# A helical minibinder against a GP-PDE domain protein

The starting design was a 75-residue helical minibinder that sat with its second, third and fourth helices against a GP-PDE domain-containing protein from Thermoproteota.

Target sequence: MHPILEALGRRPFAVVGHRGAKGLAPENTLAALRRAVEAGADIAEFDMQVTADGRVVASHDPVIKGVDDRTLNVRKASLDEVKAVDLGGGEHPPTLEELLAEARGRILLFLEVKEPGDTGRVLEVVRREKAVDMVALISFHDEALLEARRLEPGLPTGIVYFKPPGRILDCRRLGCRIVLPRYPLATEKAAALAHRLGLRVVAWTVNEERWILELARRGVDGIATDYPDMAAAVRSRLAAGQAG

Starting binder sequence: MSLKEEMEKDFEKYVKLIKEAVDKGKVDEALDIFYDALEKYATNDKVDKIFSDKELYKIFDKFWDDSQKLLDKAL

A model of the two together, with the target as the first chain:
Amino acid sequence: MHPILEALGRRPFAVVGHRGAKGLAPENTLAALRRAVEAGADIAEFDMQVTADGRVVASHDPVIKGVDDRTLNVRKASLDEVKAVDLGGGEHPPTLEELLAEARGRILLFLEVKEPGDTGRVLEVVRREKAVDMVALISFHDEALLEARRLEPGLPTGIVYFKPPGRILDCRRLGCRIVLPRYPLATEKAAALAHRLGLRVVAWTVNEERWILELARRGVDGIATDYPDMAAAVRSRLAAGQAG
Amino acid sequence: MSLKEEMEKDFEKYVKLIKEAVDKGKVDEALDIFYDALEKYATNDKVDKIFSDKELYKIFDKFWDDSQKLLDKAL
Repeated sequence: MHPILEALGRRPFAVVGHRGAKGLAPENTLAALRRAVEAGADIAEFDMQVTADGRVVASHDPVIKGVDDRTLNVRKASLDEVKAVDLGGGEHPPTLEELLAEARGRILLFLEVKEPGDTGRVLEVVRREKAVDMVALISFHDEALLEARRLEPGLPTGIVYFKPPGRILDCRRLGCRIVLPRYPLATEKAAALAHRLGLRVVAWTVNEERWILELARRGVDGIATDYPDMAAAVRSRLAAGQAG
Repeated sequence: MSLKEEMEKDFEKYVKLIKEAVDKGKVDEALDIFYDALEKYATNDKVDKIFSDKELYKIFDKFWDDSQKLLDKAL
């Protein structure tokens, strides 16, 4: 079983650090990754962008803003220009290579492909760094998931969605192993149906203890959160029988 | 009754039930009705068949689209 799918079997749930740990450090940075590791997250999620000179970096949006209010479009810039942007505390957008090196032996990664055409470049890095057993590829875009299946058939993939009623059956067509609903769509019946199809369910983005408790009750497999420390604490209390 | 005939009957019924729940402001119930409708089709064999057969896929896709329109207004 791929390590990502094994991690998503953790009871009562796996903790996924959103953009590393967006509530604890600058999002999509090595600092955020380190905070996710320290918090006890099982997986950290990062957003993939490709620079003008073909390098894969972490950034949610193509336009980033430094602490000096200067903006830069990552997709129109070189890696050197991207690395000059201070995101806070001396953090800059990491390359995928840097994320993989930091994560190795410590935490697994979700890699979100924002642009369907970036899949090949992302997987090229994953293969070169011998990291296929460390990652799953997730996306809102069918094309990115289908390309990942074509290029690396053994890699776990996940479909991200927020529109009701959701995309659970499409996961079978796309060859996905994971569904990632926005959390209100992760009802008890939705999770049960996904499980009947052999799928893992990861709800996002859940930043309140009351929703973590409810989603755990509904049987979701993972919870993506800006606050992996809080989520890990809730998980520990549930495991000890004290979360009520 | 064939898989096609079952799906046509079931999805016609369930779209009406989803609409009734949405009209009453019972949005979480409406979403669960969608998943109730899929329960007997949610095996790997049936899902594979639905997505590989153009006619079955059209029936499923219409059900999904009709449900999405009703649920999106409510959510």

Here, residues numbered up to 75 are the binder's, and higher numbers are the target's. Binder F34, W64, Q68, L71 and L75 gathered around a target loop containing P164 and P165, and Y35 hydrogen-bonded to the P165 backbone. L38, F51 and F60 lay against target L169, while A42 met L193 and L197. Binder D36, E39 and D48 formed salt bridges with target K189, R196 and R172, respectively.

All structures and effects described here came from computation, and none was measured experimentally. Each mutant was made from, and compared with, the best design up to that point, called the parent.

## Helices 3 and 4 and the binder's tail

I'd call F63Y a heavy loser in predicted binding. F63, in helix 4, had no steady contact with the target, yet the tyrosine mutant could not be docked with confidence. The contacts did not explain this, though the added hydroxyl may have disturbed the binder's own packing. The starting design remained the parent.

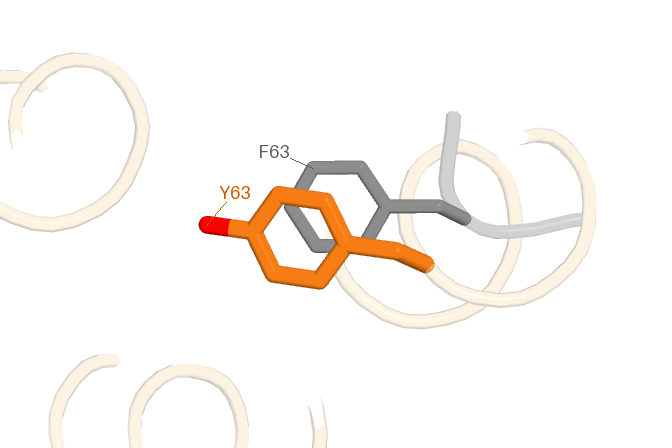
F63Y is shown with the old side chain in gray and the new one in orange; target residues, blue in the close-ups, are too distant to be drawn here. Throughout, dashed lines are the polar contacts of just the one model drawn; the text counts only contacts that most of the models share.

The next mutant combined D45E, W64M and L75W: a better binder by prediction. At the end of the chain, L75 had touched only target P164, whereas tryptophan also reached P184 and L185. Its broad ring plausibly suited this nonpolar patch. M64 only grazed target P165 and G166, giving up the old tryptophan's hydrogen bond to the G166 backbone, and D32 lost its hydrogen bond to T187. Position 45 stayed clear of the target. No single mutation could be credited, and all three passed into the new parent.

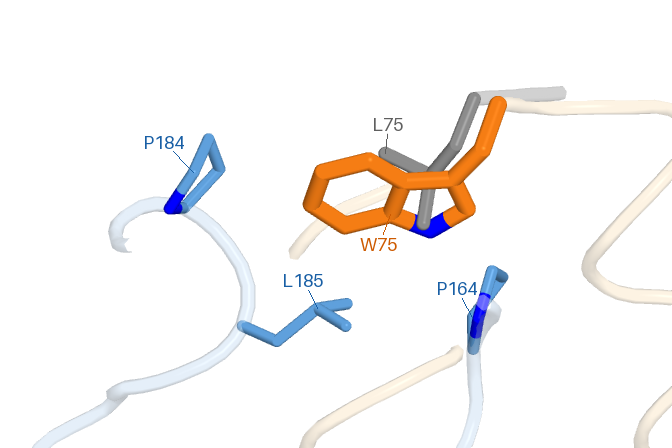
L75W is shown with target P164, P184 and L185.

Judged against that parent, V47Y, D48Q and L71M conferred sharply diminished binding in the model. In helix 3, V47 had rested on target L169 and R172, and D48 had paired with R172. Neither replacement kept a steady contact, whereas M71 still met both P164 and P165. The helix 3 losses were therefore the likelier cause, though the mutations were not separated. The mutant was discarded.

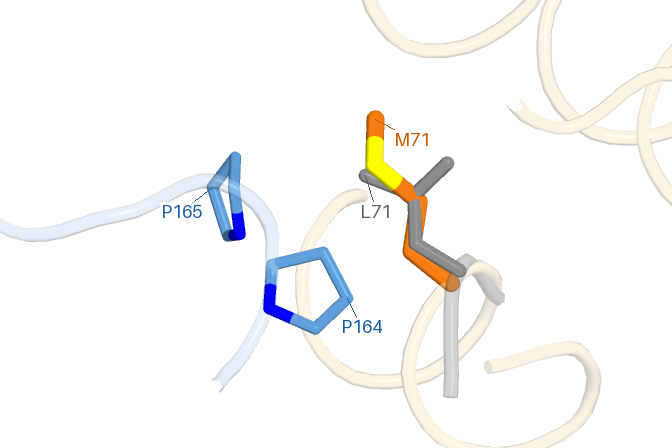
L71M is shown with target P164 and P165.

## Helix 2 and the loop after it

D32G, Y35K and D48T in the binder were expected to lower affinity greatly. No reliable placement emerged, so only the parent's contacts could guide interpretation. D32 had lain against target K189, the Y35 ring had covered I168, K189 and A190, and D48 had paired with R172. Removing two acids and adding a lysine probably suited this basic surface poorly, and glycine may also have loosened helix 2. None of the three was kept.

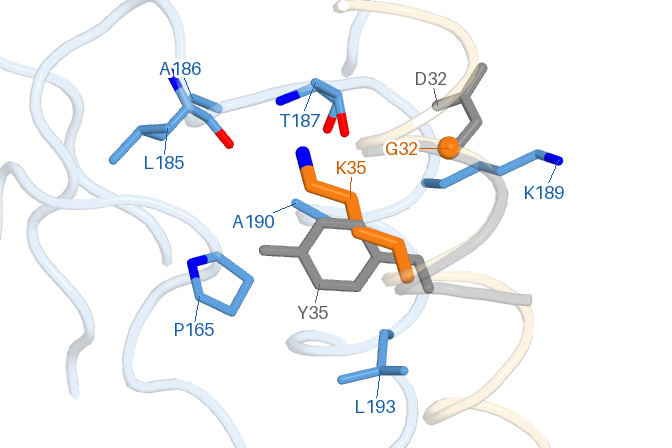
Y35K and D32G, laid onto the parent's pose, are shown with target residues including P165, T187, K189 and A190.

As a result of A42D, predicted affinity fell steeply. The alanine, in the loop after helix 2, had nestled against target L193 and L197. Aspartate kept L193 and gained a salt bridge to R196 but lost L197, while V47 came away from L169. The new ion pair apparently could not repay the cost of placing a larger, charged group beside the leucines. The parent stood.

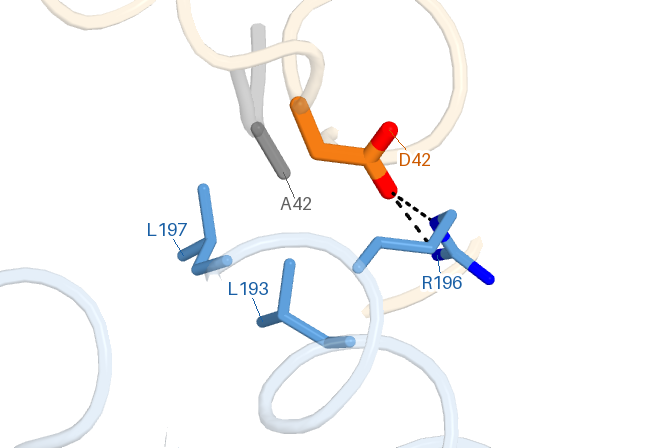
A42D is shown with target L193, R196 and L197.

Carrying F34W, the modelled complex appeared far less stable than the parent's. Both rings sat against target P165, so the extra bulk reached no new partner. Elsewhere, Y35 gained L193 and V47 lost L169. These small shifts did not readily explain so large a drop, but tryptophan may have been too big for the space. F34 was retained.

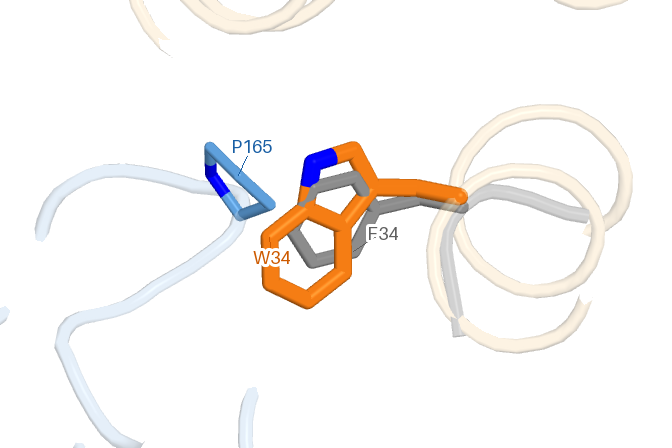
F34W is shown with target P165.

## Around the target's leucines and prolines

I'd call the pair N44A and F60L a predicted winner. N44, at the start of helix 3, had lain against target R172, whereas alanine only brushed R172 and L197. L60 preserved the phenylalanine's contact with L169. Nearby, Y35 gained L193, while A42 lost L197 and V47 lost L169. The contacts gave no clear reason for the improvement, although smaller side chains may have let the helices settle more comfortably. Both mutations were carried forward.

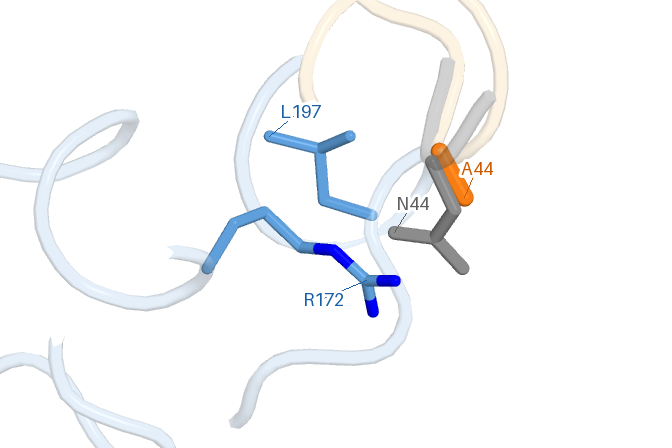
N44A is shown with target R172 and L197.

Next came L71A: a much worse binder, as computed. The leucine in helix 4 had spanned target P164 and P165, but alanine reached only P164. Proline rings offer nonpolar surface, and covering both seemed to require a longer side chain, as methionine had also provided. L71 stayed.

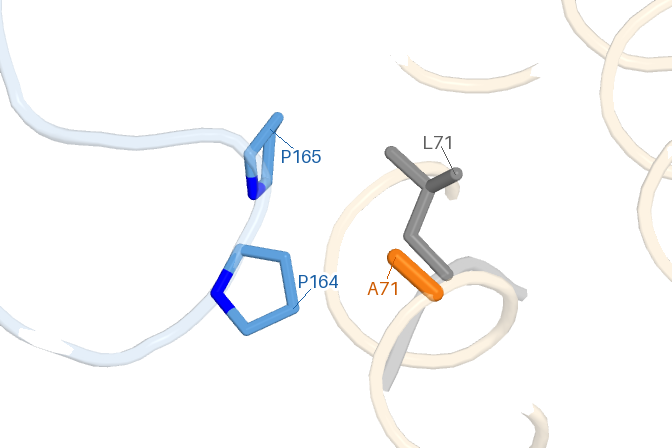
L71A is shown with target P164 and P165.

Judged against the parent, A42G conferred improved predicted binding. The alanine's contact with target L193 gave way to a hydrogen bond between the glycine backbone and R196, and V47 gained contact with L197. Glycine can adopt backbone angles that other residues find costly, which may have let the loop fit closer. Together with A42D, this suggested that the position favored minimal bulk. The mutant became the parent.

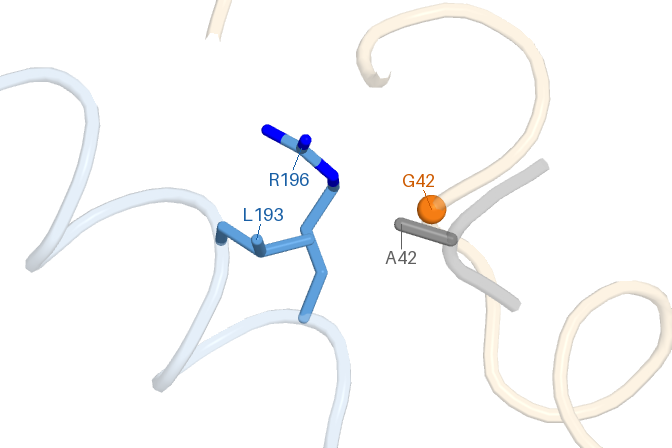
A42G is shown with target L193 and R196.

## The rim of the interface

T43S and D72E in the binder were expected to leave affinity essentially intact. Serine, like threonine, only skimmed target L197. D72 had grazed K163 and P164, and the longer glutamate settled against P164. Binder E39 gained a salt bridge to R196 as G42 lost its hydrogen bond to that arginine, perhaps an even trade. Neither mutation was adopted.

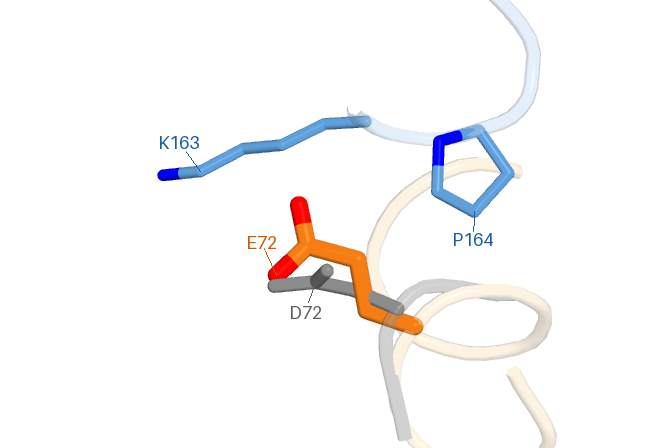
D72E is shown with target K163 and P164.

With Y57F, computed affinity held about level. Either ring, in helix 4, made only glancing contact with target R173, so the hydroxyl seemed to contribute little. The parent kept its tyrosine.

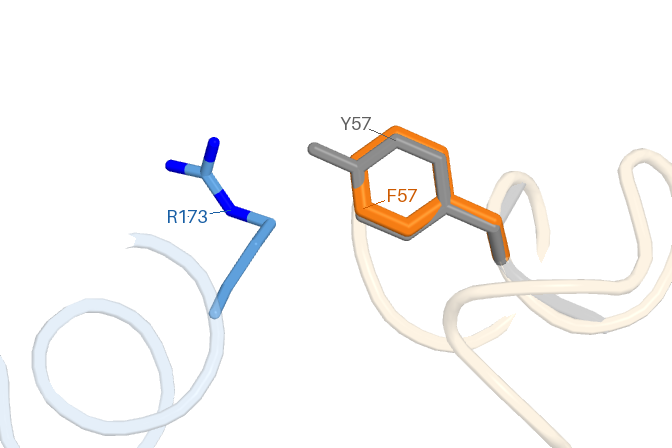
Y57F is shown with target R173.

## Helices 2 and 3 against the target's helices

Carrying K24E, Y35F and L38I, the complex appeared much less stable in the prediction. Position 24, in helix 1, stayed away from the target. F35 kept the ring contacts with target I168, K189, A190 and L193 but could not hydrogen-bond to P165. I38 kept L169 and added L193. The missing bond, or isoleucine's branching close to the helix backbone, might have been responsible, but this mutant could not distinguish them. It was set aside.

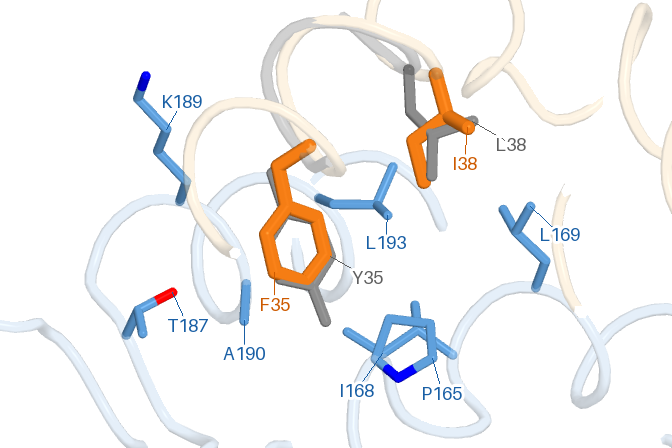
Y35F and L38I are shown with target residues including P165, I168, L169 and L193.

I'd call L38Q a loser by a wide predicted margin. Glutamine still lay against target L169, but it put a polar amide where leucine had offered a nonpolar surface, and G42 lost its hydrogen bond to R196. The site seemed to need hydrophobic character and, if isoleucine had contributed to the previous drop, leucine's shape as well. L38 remained.

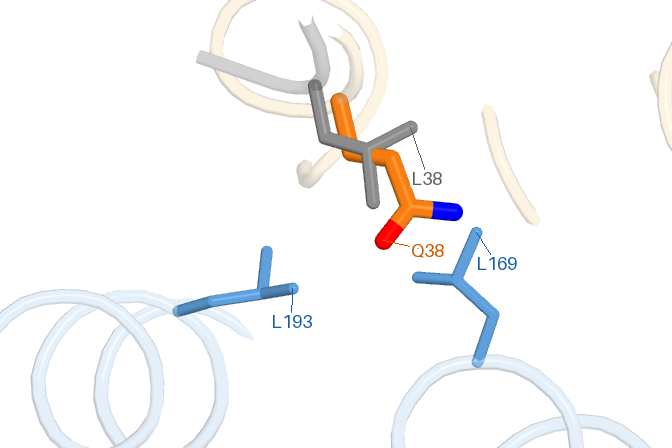
L38Q is shown with target L169 and L193.

Another mutant paired A44F with D48Y: a worse binder in the model. Phenylalanine made firmer contact with target L197 than alanine had, but tyrosine only brushed R172, where aspartate had formed a salt bridge. Binder F51 also shifted from R173 to R172. The lost charge pair may have outweighed the new packing, and the parent was unchanged.

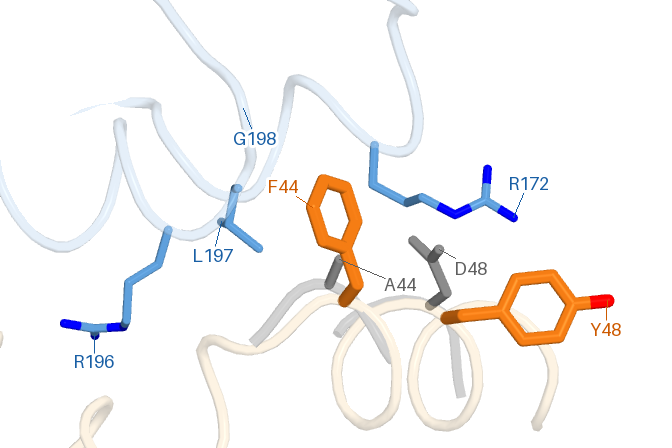
A44F and D48Y are shown with target residues including R172, R196 and L197.

Judged against the parent, E6K, E20K and Y35F conferred no appreciable change in predicted binding. Positions 6 and 20, in helix 1, had no steady target contact before or after. F35 again kept its ring contacts without the hydrogen bond to P165, and Y57 moved against target R173. Unless the lysines compensated, that bond was dispensable, which shifted suspicion for the earlier triple mutant's drop toward L38I or K24E. These mutations were not carried forward.

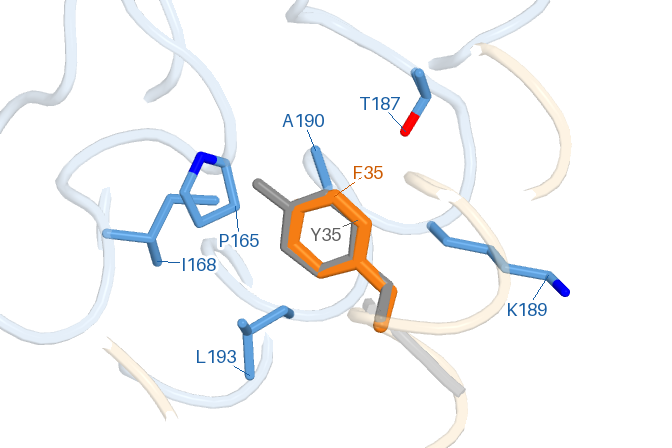
Y35F is shown with target residues including P165, I168, K189, A190 and L193.

## What the target asked of a binder

The best design was the A42G mutant, which also carried N44A, D45E, F60L, W64M and L75W. It was predicted to bind far better than the starting design, with a confidently modelled interface.

Final binder sequence: MSLKEEMEKDFEKYVKLIKEAVDKGKVDEALDIFYDALEKYGTAEKVDKIFSDKELYKILDKFMDDSQKLLDKAW

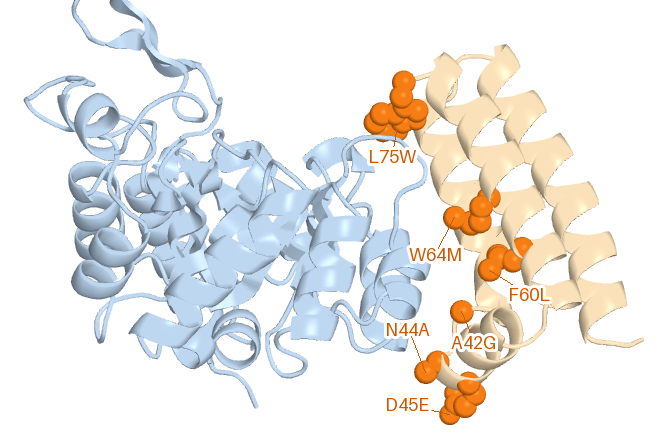
The final complex is shown with the target in pale blue, the binder in pale orange and the side chains that differ from the start as orange spheres.

The predictions favored nonpolar cover for target P164 and P165, with phenylalanine at binder position 34 and a side chain as long as leucine at 71. Tryptophan at 75 extended that cover to P184 and L185, although its benefit was never isolated. Target L169 was best met by leucine at 38, supported by V47, F51 and L60. At 35, an aromatic ring across target I168, K189, A190 and L193 seemed to matter more than a hydroxyl.

Around these contacts, the models favored glycine at 42, with its backbone bonded to target R196. They also kept acids at 36 and 48, facing K189 and R172. Every mutant that replaced D48 fared worse, though each carried other mutations too.

The predictions argued against aspartate at 42, glutamine at 38, tryptophan at 34, alanine at 71 and tyrosine at 63, a position that mattered despite having no steady target contact. Conservative changes at rim positions 43, 57 and 72 made little computed difference.